The target is a Coat F domain-containing protein from Eubacteriales; the sequence shown may be one domain of it.

Target sequence: MQEQAMVTDALNSINNGIKSLSDMITQTDNQELRQTLQQMRNQSETCQYELYTIAKSKNYYQPAKQVSQQEIADVKNTINSIVSQ

The binder is a 63-residue minibinder, and it serves as the first reference.

Starting binder sequence: MTREELLGVARHLADFMDKTAELAAGVAASSEPNRRIYRLLVREYRIYRRLYDAFSEAARRAS

The two are predicted to dock like this:
Amino acid sequence: MQEQAMVTDALNSINNGIKSLSDMITQTDNQELRQTLQQMRNQSETCQYELYTIAKSKNYYQPAKQVSQQEIADVKNTINSIVSQ
Amino acid sequence: MTREELLGVARHLADFMDKTAELAAGVAASSEPNRRIYRLLVREYRIYRRLYDAFSEAARRAS
């Protein structure tokens, strides 16, 4: 398996795992289980960011496009318009 | 990736396997097991094991 394919597969799988852990967290009222699931989600996010950083440095994985200052201003203007209504 | 980077990811995955297995066993042993949470944990375990095998193998081949 080429490294890019392996790293991309791992990132997608870990991202989906974070979603599954969040789903499990919302479905349990056992506090010990909930806390353990939350800790595992946090550790998964740490691993995801570590692997993402490596993948970005090697151009293996391209998540959301970085936004410009104009795009940020446009969002702020939209929000302000809604609030003024 | 370097051998060290690959082994670092593999260590995370091994820890995830241990934690998902422990949690799944705990859910299965409870007086009213949540079958959906159990199935999700087993699925996550299988995914982490597959990834662990891949990163461990890649680390063995890295020089």
């Amino acid at each position: 398996m080429q490294e890019q394919a392996m790293v991309t597969d791992a990132l997608n799988s870990i991202n989906n795992g974070i979603k599954s852990l969040s789903d499990m967290i919302t479905q349990t009222d056992n506090q010990e289980l909930r806390q353990t699931l939350q800790q595992m989600r946090n550790q998964s996010e740490t691993c995801q960011y570590e692997l993402y950083t490596i993948a970005k440095s090697k151009n293996y994985y391209q998540p959301a496009k970085q936004v410009s200052q104009q795009e940020i201003a446009d969002v702020k203007n939209t929000i302000n318009s809604i609030v003024s209504q | 990736m370097t051998r060290e980077e690959l082994l670092g990811v593999a260590r995370h995955l091994a820890d995830f396997m241990d934690k998902t297995a422990e949690l799944a066993a705990g859910v299965a042993a409870s007086s009213e097991p949540n079958r959906r949470i159990y199935r999700l944990l087993v699925r996550e375990y299988r995914i982490y094991r597959r990834l662990y095998d891949a990163f461990s193998e890649a680390a063995r081949r890295a020089s």

No laboratory measurements stand behind what follows: structures and binding outcomes alike are computational predictions.

### Step 1: positions 12 and 29

The first step makes two mutations in the binder's first helix, p.His12Phe and p.Ala29Ser. In the reference, His12 rests against the target's Cys47 and hydrogen-bonds to its Glu50, while Ala29 has no steady contact with the target.

Of the two, the reference and the double variant, the better predicted binder is the variant, by a large margin, and it becomes the new reference. Phe12 gives up the hydrogen bond but now covers the target's Gln43, Ser44 and Cys47. Ser29 still touches nothing steadily. A likely reason is that a larger, greasier ring buries more surface here, though the two mutations are not separated.

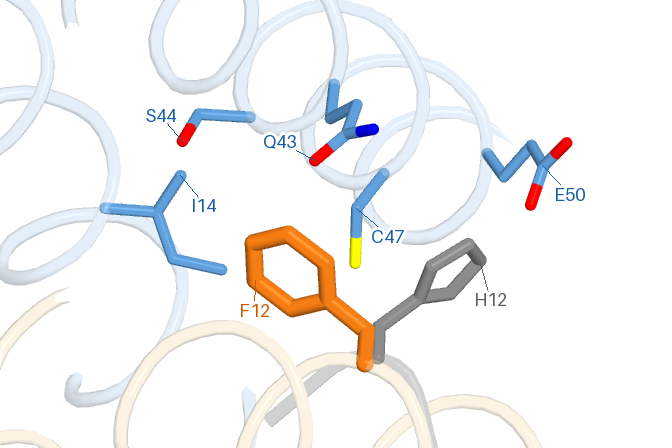
p.His12Phe, with the old side chain in gray, the new one in orange and target residues including Gln43, Ser44 and Cys47 in blue. In every panel, a dashed line is a polar contact in that particular model; the description keeps to bonds found in a majority of the models.

### Step 2: position 16

The next mutation is p.Phe16Ile, one helical turn further along the first helix. Phe16 lies against the target's Leu21 and Met40.

Swapped into the reference, the change is predicted to impair binding severely, so the reference stays. Ile16 only grazes the target's Gln43 and Ser44, and neighboring binder residues lose contacts too, among them Lys19 with the target's Met40. The smaller side chain probably fills less of the space and has nothing polar to offer in exchange.

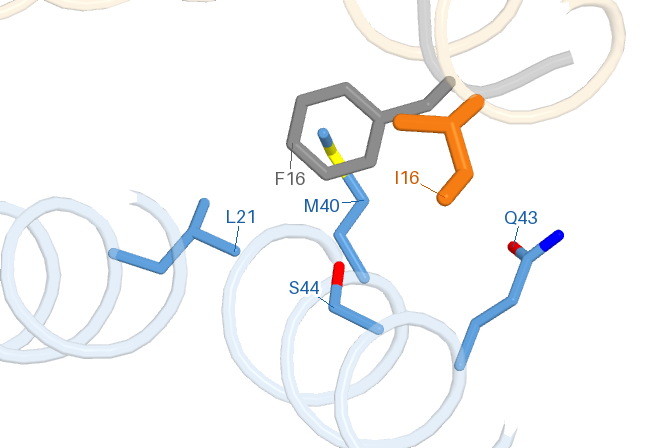
p.Phe16Ile beside the target's Leu21, Met40, Gln43 and Ser44.

### Step 3: position 31

Here the mutation is p.Ser31Asp, in the loop between the binder's helices. Ser31 has no steady contact with the target.

Predicted binding affinity following p.Ser31Asp turns out higher, and the variant becomes the reference. Asp31 makes no steady contact either, so the interface does not explain the gain.

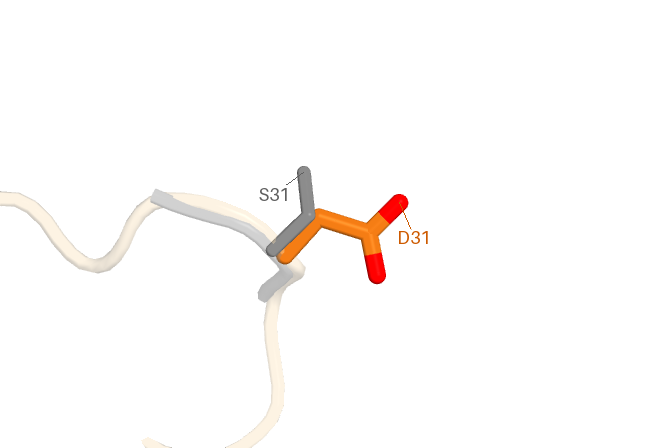
p.Ser31Asp in the binder's loop, with no target residue close enough to be drawn.

### Step 4: position 55

This step tests p.Phe55Arg in the second helix. Phe55 sits against the target's Met6, Val7 and Ala10, a largely greasy patch.

For binding to the target, the mutation is predicted to be strongly harmful, and the reference is kept. The model cannot place Arg55 reliably. The plausible reason is that a charged side chain is a poor replacement for an aromatic ring on a nonpolar surface.

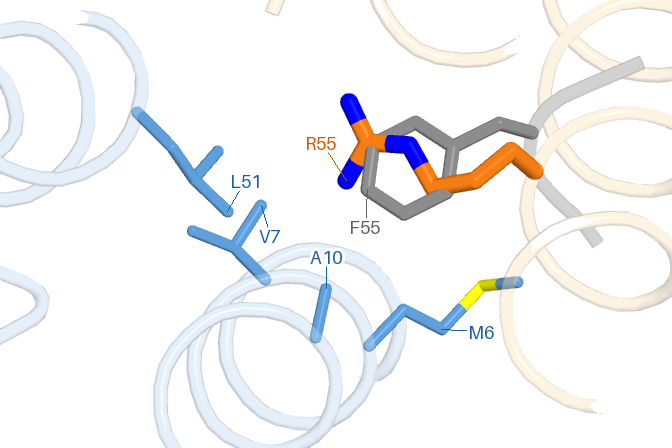
p.Phe55Arg near the target's Met6, Val7, Ala10 and Leu51.

### Step 5: positions 16 and 43

Two mutations come together: p.Phe16Val in the first helix and p.Arg43Glu in the second. Phe16 contacts the target's Leu21 and Met40; Arg43 hydrogen-bonds to its Ser20.

Our model suggests that the pair greatly hinders recognition of the target, so the reference does not change. Val16 merely brushes Met40, Gln43 and Ser44, and Glu43 has no steady contact. Lost contact at both positions probably contributes, but the step cannot divide the blame.

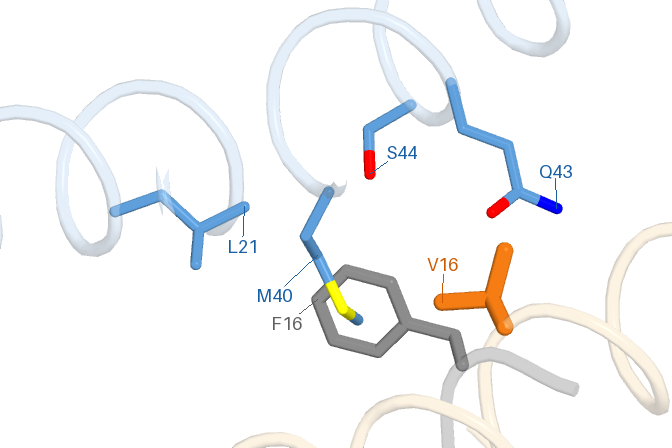
p.Phe16Val beside the target's Leu21, Met40, Gln43 and Ser44.

### Step 6: positions 1 and 41

The mutations are p.Met1Ser, at the binder's start, and p.Leu41Asn, in the second helix. Binder Met1 hydrogen-bonds through its backbone to the target's Glu3, and also contacts Glu3, Leu51 and Ile54. Leu41 lies against the target's Met24.

Summary for the pair: a large predicted setback, and the reference stands. Neither new side chain is placed confidently. Both mutations swap a greasy side chain for a smaller polar one, which likely weakens nonpolar contact, though their effects remain entangled.

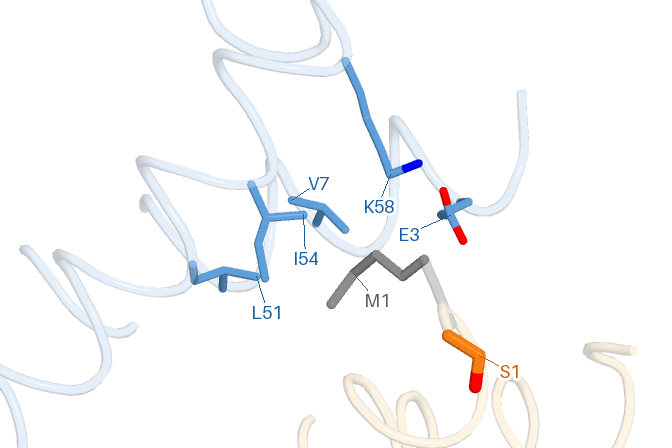
p.Met1Ser laid onto the earlier design's pose, near the target's Glu3, Leu51 and Ile54.

### Step 7: positions 6 and 41

This step joins p.Leu6Tyr in the first helix with p.Leu41Ile in the second. Leu6 has only slight contact with the target's Met6, while Leu41 rests on Met24.

Of the two, the reference and the double variant, the better predicted binder is the reference, which is retained. Tyr6 actually gains a hydrogen bond to the target's Glu3 and touches Glu3 and Met6; Ile41 keeps Met24. Elsewhere, binder Leu51 loses the target's Asp9. These contacts do not clearly account for the decline.

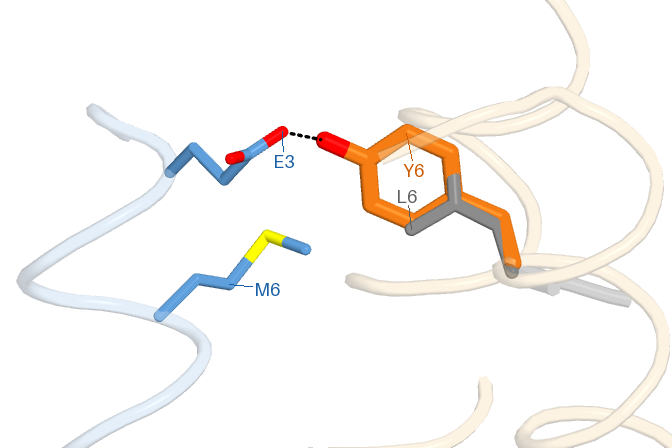
p.Leu6Tyr near the target's Glu3 and Met6.

### Step 8: positions 12 and 23

Both mutations fall in the first helix: p.Phe12Met and p.Leu23Phe. Phe12 covers the target's Gln43, Ser44 and Cys47; Leu23 sits among Leu33, Thr36, Leu37 and Met40.

Swapped into the reference, the pair is predicted to impair binding severely, and the reference remains. The model settles on no reliable position for either side chain. One possible reason is size: Phe23 may be too bulky for a site that leucine fills. The contribution of Met12 is unresolved.

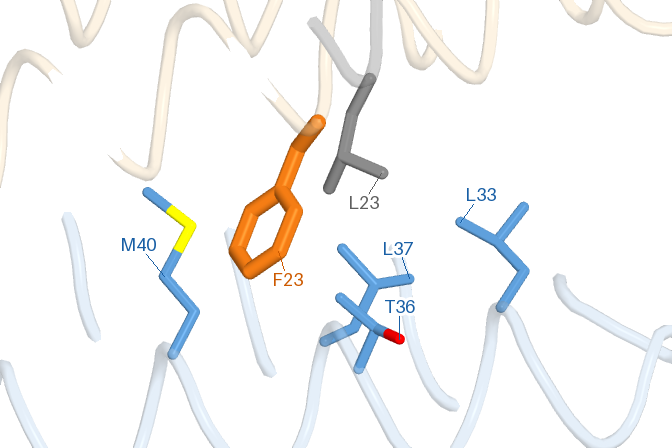
p.Leu23Phe among the target's Leu33, Thr36, Leu37 and Met40.

### Step 9: position 54

The mutation is p.Ala54Lys, in the second helix, where Ala54 touches the target's Met6.

Predicted binding affinity following p.Ala54Lys turns out about the same, so the reference is not replaced. Lys54 keeps the contact with Met6 and adds a salt bridge to the target's Asp9, a natural match of opposite charges. The new pairing evidently brings no clear net benefit by itself, perhaps because solvent-exposed charges often gain little from pairing.

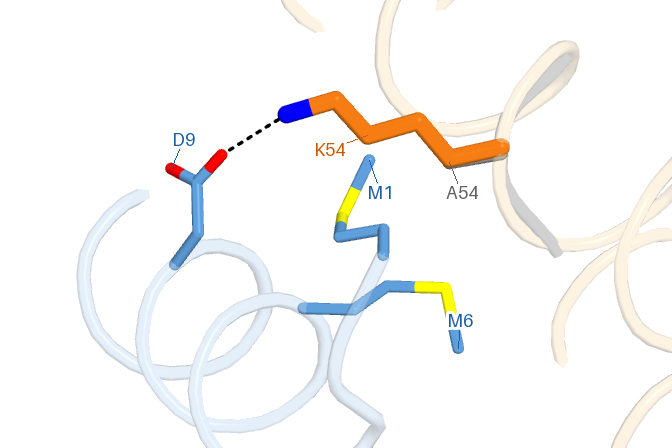
p.Ala54Lys near the target's Met6 and Asp9.

### Step 10: positions 5 and 61

Two mutations are made, p.Glu5Gly in the first helix and p.Arg61Thr near the end of the second. Glu5 lies against the target's Ile54; Arg61 has no steady contact.

For binding to the target, the pair is predicted to be strongly harmful, leaving the reference in place. Gly5 loses Ile54, and Thr61 touches nothing steadily. Glycine has no side chain to make contact and tends to loosen helices, so it is the likelier culprit, but this is not isolated.

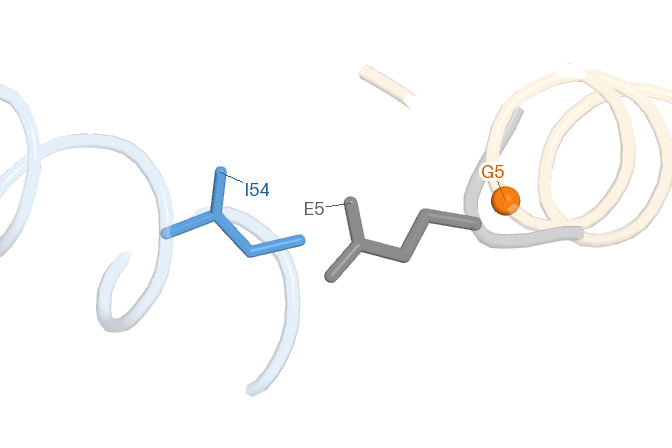
p.Glu5Gly near the target's Ile54.

### Step 11: position 55

Position 55 returns with p.Phe55Asn. In the reference, Phe55 contacts the target's Met6, Val7 and Ala10.

Our model suggests that this mutation greatly hinders recognition of the target, and the reference holds. Asn55 has no dependable placement. It is uncharged, yet small and polar, so it probably cannot replace the ring's nonpolar contact.

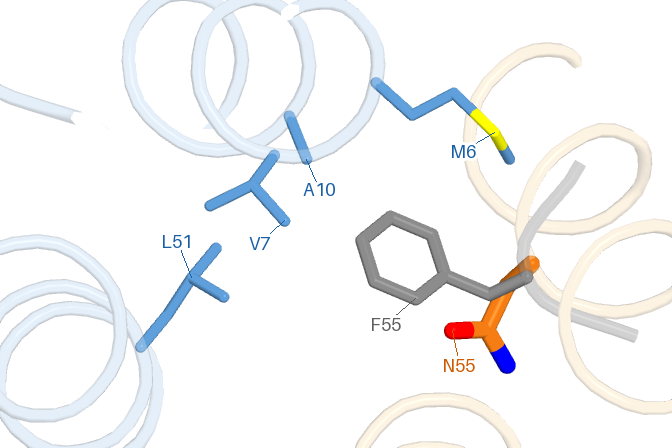
p.Phe55Asn near the target's Met6, Val7, Ala10 and Leu51.

### Step 12: positions 1 and 37

The mutations are p.Met1Tyr and p.Ile37Trp. Met1 contacts the target's Glu3, Leu51 and Ile54, with a backbone hydrogen bond to Glu3. Ile37, in the second helix, touches Met24, Gln27 and Thr28.

Summary for the pair: a large predicted setback, with the reference unchanged. Neither aromatic side chain is confidently placed. Both are bulkier than the originals and may not fit the space available, though either could be chiefly responsible.

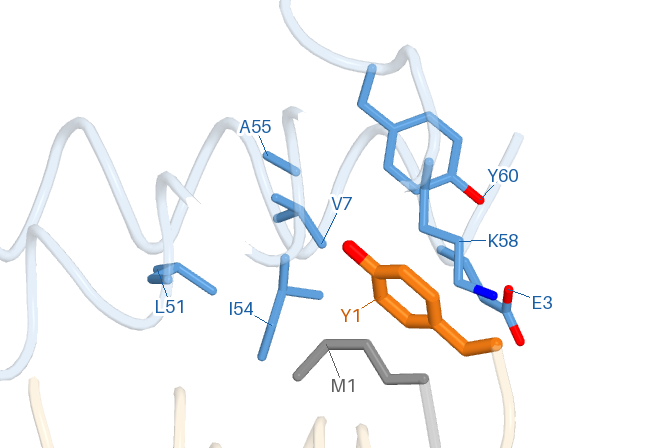
p.Met1Tyr near the target's Glu3, Leu51, Ile54 and Lys58.

### Step 13: positions 40 and 47

Two second-helix mutations are paired, p.Leu40Gln and p.Ile47Val. Leu40 rests on the target's Met24, and Ile47 makes only marginal contact with Ser13.

Of the two, the reference and the double variant, the better predicted binder is neither; the reference is kept. Gln40 still touches Met24 and adds hydrogen bonds to Ser20 and Asp23, while Arg43 loses its bond to Ser20. Val47 behaves like Ile47. New polar contacts may simply offset what is lost.

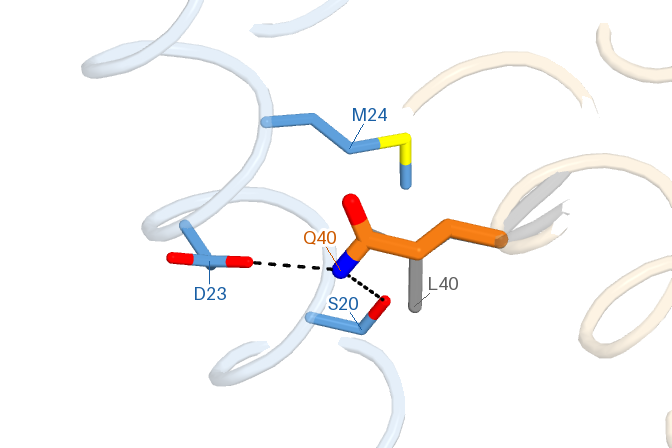
p.Leu40Gln near the target's Ser20, Asp23 and Met24.

### Step 14: position 58

This step makes p.Ala58Phe, late in the second helix. Ala58 touches the target's Met6.

Swapped into the reference, the change is predicted to impair binding severely, so the reference stays. Phe58 contacts more of the target, reaching Met1, Gln2, Glu3 and Met6, while binder Tyr48 loses Ile14. Perhaps the bulky ring disturbs a close fit; the added contacts clearly do not predict the outcome.

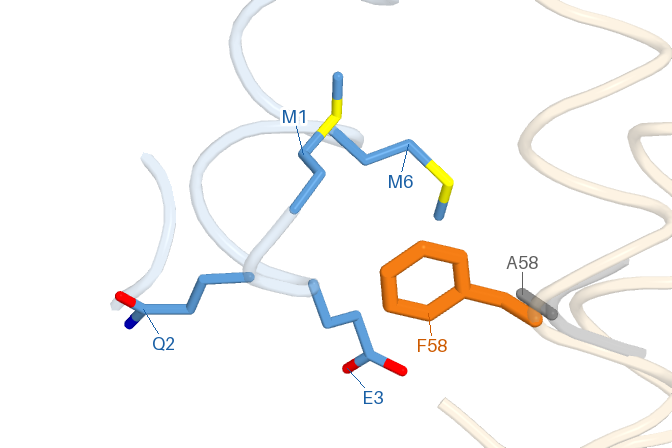
p.Ala58Phe near the target's Met1, Gln2, Glu3 and Met6.

### Step 15: positions 1 and 55

The mutations are p.Met1Leu and p.Phe55Tyr. Met1 contacts the target's Glu3, Leu51 and Ile54 and bonds to Glu3 through its backbone; Phe55 covers Met6, Val7 and Ala10.

Predicted binding affinity following the pair turns out far lower, and the reference is retained. Leu1 keeps the backbone bond, Glu3 and Ile54, but exchanges Leu51 for Val7. Tyr55 hydrogen-bonds to the backbone of Met6 and loses Val7. Most contacts survive, so they do not explain so large a drop.

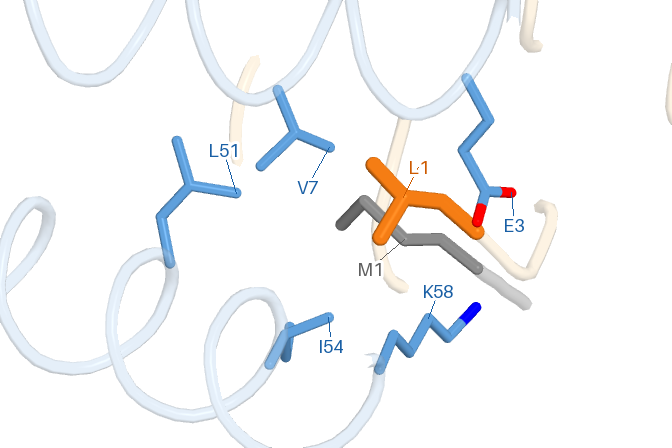
p.Met1Leu near the target's Glu3, Val7, Leu51 and Ile54.

### Step 16: positions 16 and 54

This step combines p.Phe16Gln with p.Ala54Lys. Phe16 contacts the target's Leu21 and Met40; Ala54 touches Met6.

For binding to the target, the pair is predicted to be beneficial, and it becomes the reference. Gln16 hydrogen-bonds to Ser44 and to the backbone of Met40, while still touching Met40. Lys54 again keeps Met6 and pairs with Asp9. Since p.Ala54Lys alone was about neutral, Gln16 probably supplies much of the gain, perhaps because it can satisfy polar groups there, but a joint effect is possible.

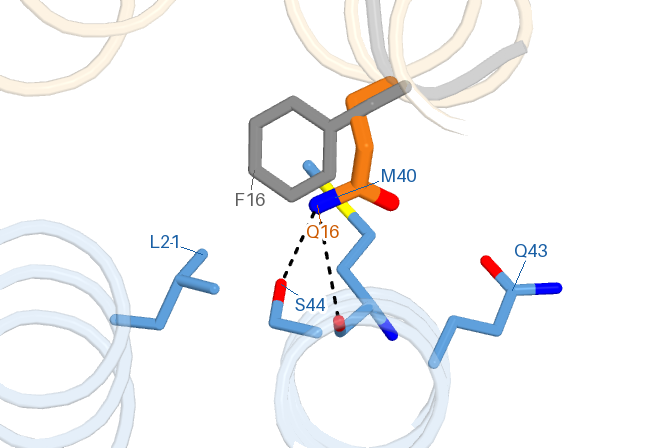
p.Phe16Gln near the target's Leu21, Met40, Gln43 and Ser44.

### The final design

The last reference is the best design overall, with a large predicted improvement over the start. It carries p.His12Phe, p.Phe16Gln, p.Ala29Ser, p.Ser31Asp and p.Ala54Lys.

Final binder sequence: MTREELLGVARFLADQMDKTAELAAGVASSDEPNRRIYRLLVREYRIYRRLYDKFSEAARRAS

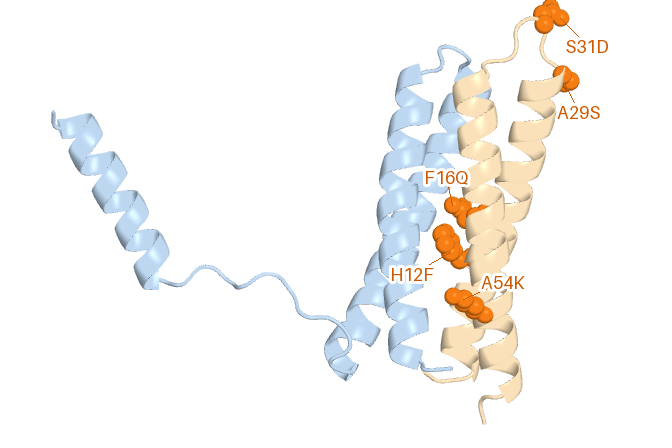
The whole final complex, with the target in pale blue, the binder in pale orange and the side chains that differ from the start as orange spheres.

### What this target wants from a binder

The predictions favor a nonpolar interface with polar contacts in selected places. Phe55 is the clearest anchor: arginine and asparagine each fail there alone, and tyrosine fails alongside p.Met1Leu. Met1 also looks worth keeping, although its replacements were always tested in pairs. Leu23, Ile37 and Leu41 supply greasy contact, and the paired tests give no reason to change them.

Position 12 appears to favor phenylalanine. Position 16 is different: isoleucine and valine do poorly, whereas glutamine, which can hydrogen-bond, does well beside Lys54. Position 40 tolerates leucine or glutamine. Position 54 accepts lysine facing the target's Asp9, and position 58 favors small alanine over phenylalanine. Arg36 and Arg50 form salt bridges with the target's Asp23 and Asp9, but neither was tested.

What to avoid is polar or charged substitution at Phe55, bulk at Ala58, and probably glycine at Glu5. Extra contacts alone are a poor guide, and Asp31 shows that a predicted gain can come without any.